Side-chain changes in an antibody Fv modelled against an ArnR1-like protein

The target was an ArnR1-like winged helix-turn-helix domain-containing protein from Nitrosotenuis, possibly one domain of it: MKIENKRQKSRTAARRIDTEVVKRIITILHDDGNEKKTKISLKAHLSYDKCLSYLEWLELMGLIRKENDDQDSELINLTEKGNELYLKYSEDRNSITIEDS

The starting binder was an antibody Fv: VH: QVQLVQSGAEVKKPGASVKVSCKASGYIGRHSYIHWVRQAPGQRLEWMGWIKPYSGETRYSQKFQDRVTITRDTSTTTAYMELSSLRSEDTAVYYCALKGFIEIFLTIGIWGQGTMVTVSS VL: DIVMTQSPDSLAVSLGERATINCKSSQSLLDSYGAPVNFAWYQQKPGQPPNLLIYWLTILNSGVPDRFSGSGSGTDFTLTISSLQAEDVAVYYCHQSLKSPYTFGGGTKVEIK

Computed backbone of the complex, before any changes:
Amino acid sequence: MKIENKRQKSRTAARRIDTEVVKRIITILHDDGNEKKTKISLKAHLSYDKCLSYLEWLELMGLIRKENDDQDSELINLTEKGNELYLKYSEDRNSITIEDS
Amino acid sequence: QVQLVQSGAEVKKPGASVKVSCKASGYIGRHSYIHWVRQAPGQRLEWMGWIKPYSGETRYSQKFQDRVTITRDTSTTTAYMELSSLRSEDTAVYYCALKGFIEIFLTIGIWGQGTMVTVSS
Amino acid sequence: DIVMTQSPDSLAVSLGERATINCKSSQSLLDSYGAPVNFAWYQQKPGQPPNLLIYWLTILNSGVPDRFSGSGSGTDFTLTISSLQAEDVAVYYCHQSLKSPYTFGGGTKVEIK
């Protein structure tokens, strides 16, 4: 039986959002599935603190959810809303690449 | 960086129609919205409707739906707003504004320069 | 229609002092996930189009100074300018994008006292 540990909610959520950073994080989570915060930070080329502030904000916006395993290892996953955002990014990215060349 | 460039000022008589253009210079995402918002002198901003430029889908404010038509020309990335049966209270600056769906976290962030429409007898 | 009510209508603040602008919506502006994505603040100077200051309740738009901040609940919203500067003289509008017609507040004119 897996019991979700309630974590204290952070008050370090980002107050400035670079949409390219959001795109990178959403893409990483879509492509790789569940990921630990440290791995997201590395793949997105973000300092750990900056990554945490974006993840906290993304959770407040309902785009990701946090899941804990029995060892208090926190895994990050996209919500349905987060996957919908990824699909919109992907459609525009593909369209831009084809039509602008 | 996208810019929205609107057609020039217009003077109209009551009962006439006006058609304001809004050309996007640069890429607008395929899920973007072009909104039309007006502002009468000394008054608050008033939303009129939007168009999704790629699909042509529109939505109108109930206040204006009988008199406003929003269209687009995909070959030139231009949106148009036509307001018919003009009255003196339609005197206002008319703005187009961009909401990019890729930029779902920006509401209306890029605005045209505005088009003054004056309706007088 | 969702009514957006701003207060005060005008505000005179000494240079370097705090300015506080309030907005109330007639309905909650939270989306179906409980996120505050349907609220924004705009600044408008004479002869100019509106300029986006703050979106999604708390996020500063690019180029907006850190002295601006937004806060609130589902129905009560506050724009704060921590230390008013001369270039902050403008009319400020709140805006909801939850339900059509997407409505704006009546505006708050901010002036130097």
């Amino acid at each position: 039986m897996k019991i979700e540990n309630k974590r204290q909610k952070s008050r370090t959520a980002a107050r400035r959002i670079d949409t390219e950073v959001v795109k990178r994080i959403i893409t990483i989570l879509h492509d790789d599935g569940n990921e630990k915060k440290t791995k997201i930070s590395l793949k997105a080329h973000l300092s750990y603190d900056k990554c945490l502030s974006y993840l906290e904000w993304l959770e407040l916006m309902g785009l990701i959810r946090k899941e804990n395993d029995d060892q208090d290892s926190e895994l990050i996953n996209l919500t349905e809303k987060g996957n919908e955002l990824y699909l919109k990014y992907s459609e525009d990215r593909n369209s831009i690449t084809i039509e602008d060349s | 960086q996208v810019q929205l460039v609107q057609s020039g000022a217009e003077v109209k008589k009551p009962g006439a129609s006006v058609k304001v253009s809004c050309k996007a210079s640069g890429y607008i995402g395929r899920h973007s919205y072009i909104h039309w918002v007006r502002q009468a002198p000394g008054q608050r901003l008033e939303w009129m409707g939007w168009i999704k430029p790629y699909s042509g889908e529109t939505r109108y404010s109930q206040k204006f739906q009988d008199r406003v038509t929003i269209t687009r020309d995909t070959s030139t990335t231009t949106a148009y707003m036509e307001l018919s049966s003009l009255r003196s209270e339609d005197t206002a600056v008319y703005y187009c504004a961009l909401k990019g769906f890729i930029e779902i976290f920006l509401t209306i962030g890029i605005w045209g320069q505005g088009t003054m429409v004056t309706v007088s007898s | 229609d969702i009514v957006m009510t701003q207060s005060p209508d005008s505000l005179a603040v000494s240079l370097g002092e705090r300015a506080t602008i309030n907005c109330k919506s007639s309905q909650s502006l939270l989306d179906s996930y409980g996120a505050p994505v349907n609220f924004a603040w705009y600044q408008q100077k004479p002869g100019q189009p509106p300029n986006l200051l703050i979106y999604w309740l708390t996020i500063l738009n690019s180029g907006v100074p850190d002295r601006f901040s937004g806060s609130g609940s589902g129905t009560d919203f506050t724009l704060t300018i921590s230390s008013l500067q001369a270039e902050d003289v403008a009319v400020y509008y709140c805006h909801q994008s939850l339900k059509s017609p997407y409505t704006f507040g009546g505006g708050t004119k901010v002036e130097i006292k």

The site combined a hydrophobic helical surface (Val22, Trp57, Met61, Leu85, Tyr89) with a loop carrying Arg15 and Arg16 and a charged stretch from Lys81 to Asp92. Binder residues are prefixed H: (heavy) or L: (light) and numbered sequentially along each chain; unprefixed residues are the target's. Nothing here was measured, and every structure and effect was predicted. Each design was built on and compared with the best so far, called the template.

The first design was H:G29F+L:A35S+L:T58V. Originally H:Gly29 grazed Asp92, L:Ala35 rested on Met61 and L:Thr58 brushed Arg15. After these changes, the binder was predicted to bind more loosely, and they were dropped. The serine added hydrogen bonds to Lys81 and the Met61 backbone and the valine stayed marginal, but the phenylalanine found no steady partner. Its neighbours H:Arg30 and H:His31 lost their hydrogen bonds to Asp92 and Glu91, suggesting a disturbed CDR-H1.

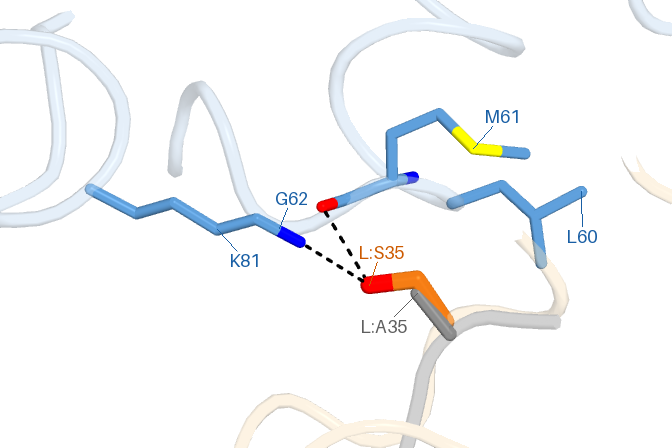
L:A35S beside Met61 and Lys81, with the old side chain gray, the new one orange and target residues blue. These views use one predicted model apiece and draw its polar contacts as dashes; only those that persist from model to model count as bonds in the text.

In H:H31F+H:F101Q+H:I102Y, the histidine had hydrogen-bonded to Glu91, it and the phenylalanine had lain against Lys88, and the isoleucine had met Tyr89. The variant's predicted engagement remained steady, and the template stood. The pose shifted and the replacements made faint contact at most, so the contacts did not explain this tolerance.

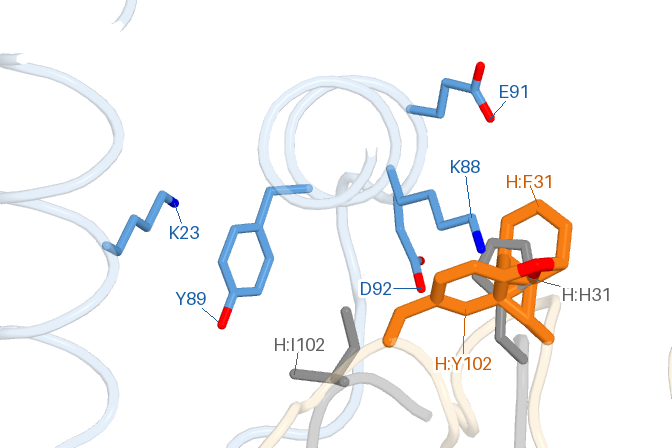
H:H31F and H:I102Y with Lys88, Tyr89, Glu91 and Asp92.

H:E103G+H:I104V replaced a glutamate without a steady partner and an isoleucine lying on Leu85. With these applied, modelled binding was maintained, and neither was adopted. The shorter valine only brushed Lys88 and the glycine stayed free, while a new hydrogen bond from H:Tyr27 to the Asp92 backbone may have compensated.

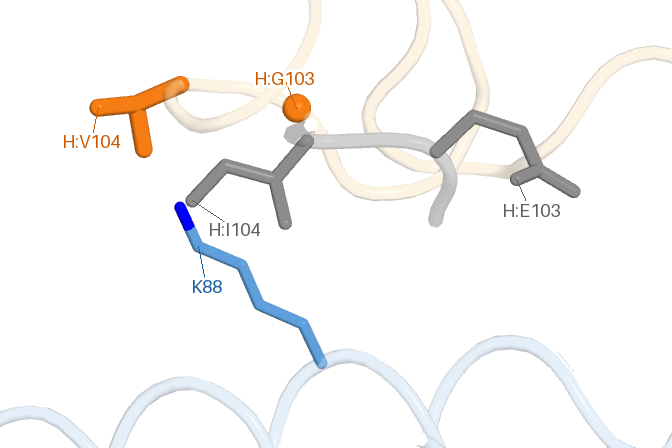
H:I104V and H:E103G near Lys88, with the old binder laid onto the new pose.

H:Y27L+H:F105I removed aromatic rings that had met Ile96 and the Val22, Trp57 and Leu63 patch, respectively. The binder ended up with about the same predicted affinity, leaving the template unchanged. In a shifted pose the leucine reached Thr97, the isoleucine met Leu85, and H:Ile28 and H:Thr77 found Ile98. One set of nonpolar contacts had apparently substituted for another.

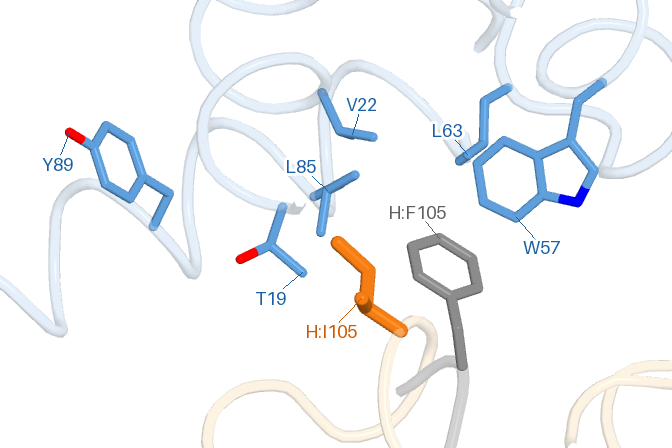
H:F105I among Val22, Trp57, Leu63 and Leu85.

L:A35L+L:I59W enlarged the alanine on Met61 and an isoleucine nestled among Arg15, Arg16, Ile17 and Trp57. After these changes, the binder was expected to bind far more loosely, and they were discarded. No reliable pose emerged; crowding at either position was plausible but could not be confirmed.

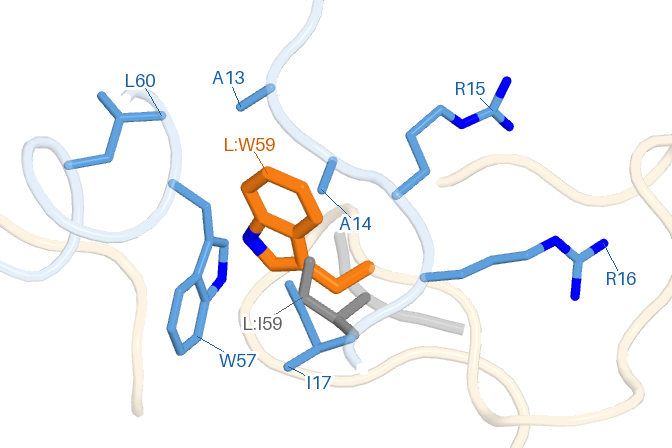
L:I59W with Arg15, Arg16, Ile17 and Trp57.

Next came H:R30S+L:D31Y+L:N61R. The arginine had contacted Glu91, Asp92 and Ser95, the aspartate had formed a salt bridge with Lys81, and the asparagine had grazed Arg16. Predicted engagement faded, and the template stayed. The pose moved, the serine lost contact, the tyrosine merely leaned on Lys81 and the new arginine skimmed Arg16. Each change worsened the local charge match, a likely shared cause.

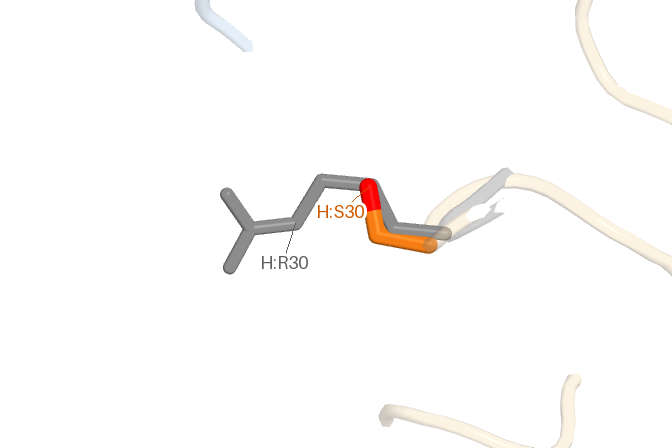
H:R30S, with the old binder laid onto the new pose and no target residue close enough to draw.

H:G100I+H:E103G altered CDR-H3 residues that had no steady target contact. With these applied, computed binding was enhanced, and this design became the template. The isoleucine remained off the target and the glycine just reached Thr19 and Tyr89. In the shifted pose, however, H:Ile104 gained Ile26, and H:Tyr27 and H:His31 engaged Asp92, although contacts with Ile96, Ser95 and Trp57 were lost. Moving the flexible glycine may have reshaped the loop, since H:E103G had brought no gain when paired with H:I104V.

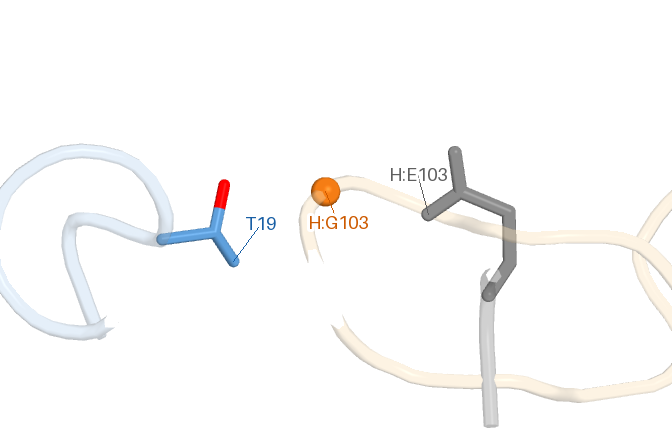
H:E103G near Thr19, with the old binder laid onto the new pose.

H:Y54N+H:F101H replaced a tyrosine brushing Ile96 and Ile98 and a phenylalanine now lying against Lys88, Tyr89 and Asp92. The binder ended up binding far worse in the prediction, and the pair was set aside. Without a trustworthy pose, neither change could be singled out.

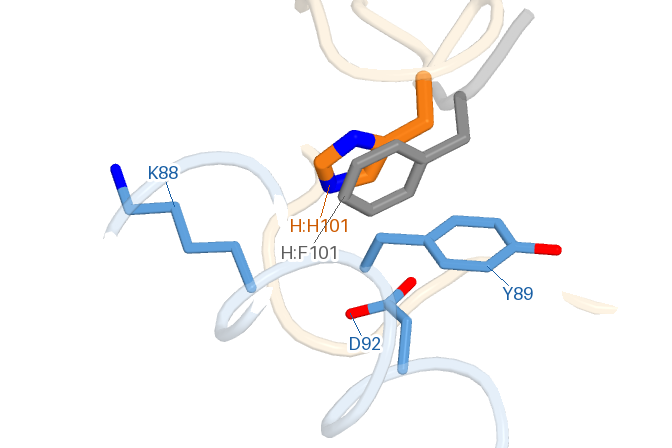
H:F101H with Lys88, Tyr89 and Asp92, the variant laid onto the earlier design's pose.

L:Y33N+L:T58V followed. The tyrosine had covered Gly62, Thr79 and Lys81, bonding to the Lys81 backbone. The threonine had touched Thr12 and Met61, hydrogen-bonded to Trp57 and paired backbones with Arg15. After these changes, binding was expected to be much looser, so the template held. The valine kept the backbone pairing and nonpolar contacts, though not the bond to Trp57, whereas the asparagine scarcely reached Lys81. Loss of the tyrosine's broad surface seemed the likelier cause.

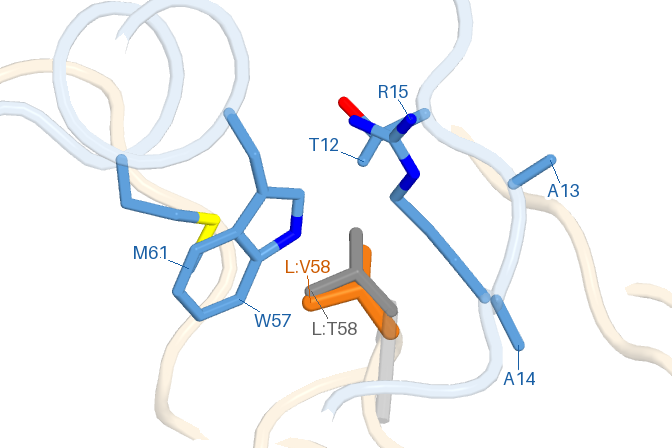
L:T58V with Thr12, Ala13, Arg15, Trp57 and Met61.

H:F101H+L:V37T changed the ring against Lys88, Tyr89 and Asp92, and a valine grazing Met61 and Lys81. The variant's modelled engagement intensified, and it became the template. The histidine kept Tyr89 and hydrogen-bonded to Asp92, while the threonine settled on Met61 and bonded to Lys81. Polar groups of similar size plausibly suited these charged neighbours, although H:F101H had fared very differently beside H:Y54N.

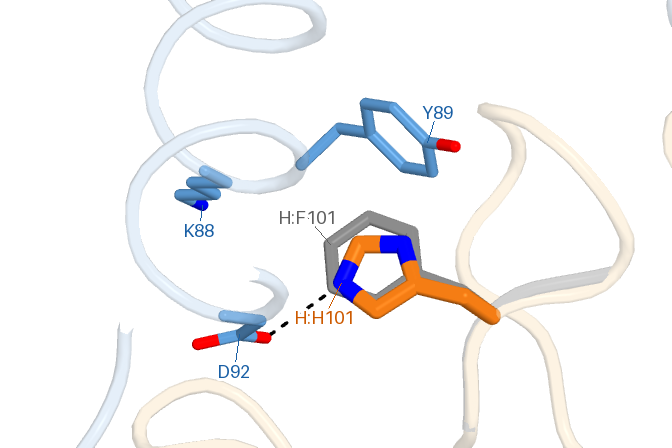
H:F101H with Lys88, Tyr89 and Asp92.

In H:Y27N+L:G34T, the tyrosine had bonded to the Asp92 backbone and touched Ser95 and Thr97, and the glycine had skimmed Leu60. With these applied, predicted binding was greatly reduced, and both were dropped. The asparagine only grazed Ser95 and the threonine Lys81, while neighbouring L:Tyr33 lost Gly62, Thr79 and its bond to Lys81. Lost reach in CDR-H1 and a distorted CDR-L1 could both have contributed.

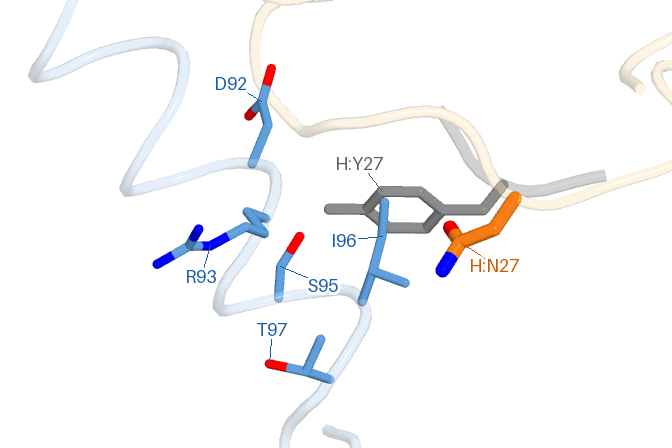
H:Y27N beside Asp92, Ser95 and Thr97.

H:Y54N+H:T107V+L:L98Y involved a tyrosine brushing Thr97 and two residues without steady contacts. The binder ended up with better predicted binding and became the template. None of the replacements held the target, but H:His101 gained Lys88, H:Ile104 gained Val22, and H:Phe105 exchanged Thr19 for Leu63, while L:Tyr33 left Gly62 and Thr79. The benefit was probably indirect, through the seating of CDR-H3, and it showed that H:Y54N could coexist with H:His101 in this background.

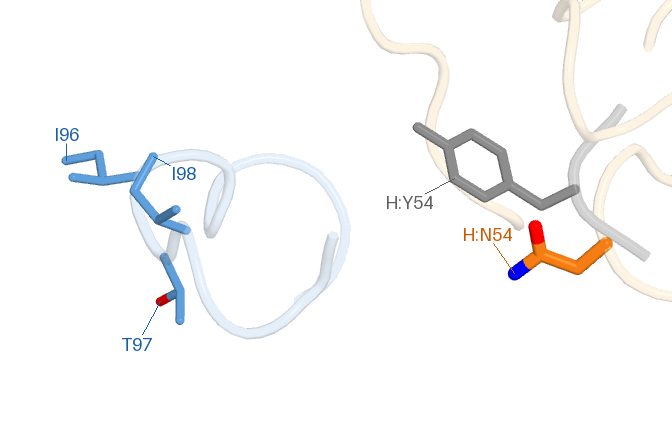
H:Y54N with Ile96, Thr97 and Ile98.

H:G29H+L:G34Q+L:L60E replaced a glycine grazing Asp92, a glycine whose backbone bonded to Arg7, and a leucine that lay on Arg16 and paired backbones with Arg15. After these changes, the binder was predicted to bind more loosely, and they were not kept. The histidine bonded to the Asp92 backbone, the glutamine to Asn5, and the glutamate formed a salt bridge with Arg16. Yet the recent CDR-H3 contacts with Lys88, Val22 and Leu63 vanished, suggesting that peripheral polar bonds had not repaid the lost packing.

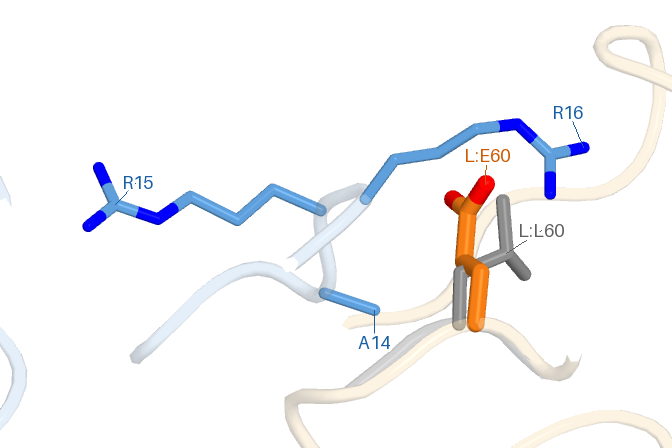
L:L60E with Ala14, Arg15 and Arg16.

H:H101F+H:G103E+L:T58M altered the histidine bonded to Asp92, the glycine skimming Thr19 and Tyr89, and the threonine set against Thr12, Arg15 and Met61. Predicted engagement faded sharply, and the template stood. The pose shifted, the phenylalanine and glutamate made only glancing contacts, and the methionine met Leu60 without pairing with Arg15. CDR-H1 also lost its hydrogen bonds to Glu91 and Asp92. The long methionine, the loss of glycine flexibility, or both may have unseated the binder.

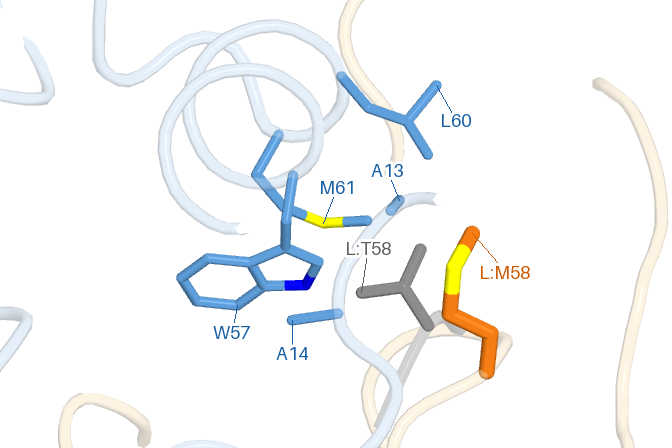
L:T58M with Trp57, Leu60 and Met61, the old binder laid onto the new pose.

H:H101F+L:T58V revisited the same histidine on Asp92 and threonine beside Arg15. With these applied, computed binding was maintained, and the template was retained. The phenylalanine covered Lys88, Tyr89 and Asp92 without the hydrogen bond, and the valine kept the backbone pairing and touched Trp57. Shape seemed to matter more than polarity here, which pointed to the accompanying changes in earlier losses involving either substitution.

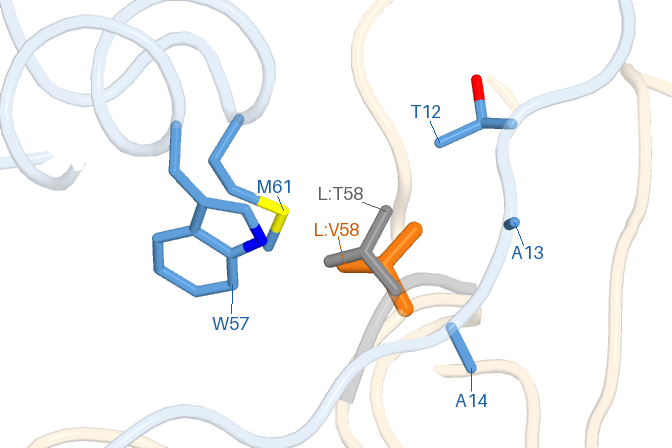
L:T58V with Thr12, Trp57 and Met61.

H:Y27H+L:L60P replaced the tyrosine resting on Ser95 and the leucine engaging Arg15 and Arg16. The binder ended up with far worse predicted binding, and the pair was rejected. No dependable pose was obtained. Proline lacks a backbone amide hydrogen and could have broken the pairing with Arg15, though the histidine's share was unknown.

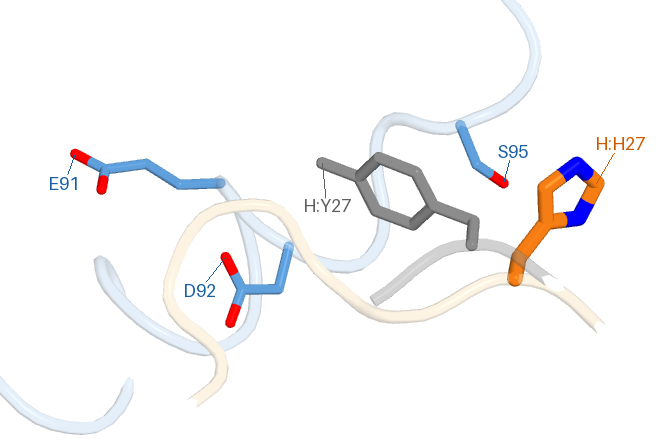
H:Y27H with Glu91, Asp92 and Ser95, the variant laid onto the earlier design's pose.

The best design carried H:Y54N+H:G100I+H:F101H+H:E103G+H:T107V+L:V37T+L:L98Y and was predicted to bind far better than the start, with a confidently modelled interface: VH: QVQLVQSGAEVKKPGASVKVSCKASGYIGRHSYIHWVRQAPGQRLEWMGWIKPNSGETRYSQKFQDRVTITRDTSTTTAYMELSSLRSEDTAVYYCALKIHIGIFLVIGIWGQGTMVTVSS VL: DIVMTQSPDSLAVSLGERATINCKSSQSLLDSYGAPTNFAWYQQKPGQPPNLLIYWLTILNSGVPDRFSGSGSGTDFTLTISSLQAEDVAVYYCHQSYKSPYTFGGGTKVEIK

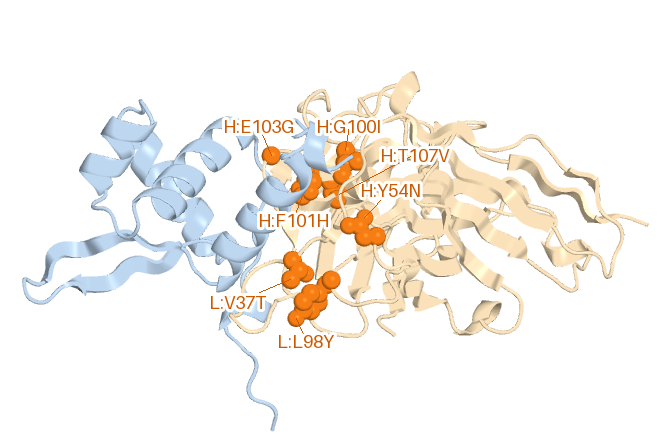
The final complex, target pale blue and binder pale orange, with side chains that differ from the start as orange spheres.

Overall, the predictions favored hydrophobic side chains at H:Ile104 and H:Phe105, covering Val22, Ile26, Trp57, Leu63, Leu85, Tyr86 and Tyr89, in a loop with isoleucine at H:100 and glycine at H:103. Smaller nonpolar residues at H:104 and H:105 had been tolerated in the starting design. On the final template, either histidine or phenylalanine suited H:101. The charged rim favored complementary partners, with H:Arg30 and H:His31 at Glu91 and Asp92, and L:Asp31 at Lys81.

In the light chain, the predictions favored L:Ala35, L:Pro36 and L:Trp56 against Met61, a compact threonine or valine at L:58, and L:Ile59 against Ile17 and Trp57. Backbone pairing mattered throughout the model: L:Thr58 and L:Leu60 bonded to Arg15, framework glycines L:70, L:72 and L:74 to Ala14, Thr12 and Gln8, and L:Asp66 added a salt bridge to Arg16. Although changes were only tested in combination, the predictions argued against added bulk at L:35, L:58 and L:59, proline at L:60, replacing the glycines at H:29 and L:34, shortening H:Tyr27 or L:Tyr33 to asparagine, and trading central packing for polar bonds at the edge.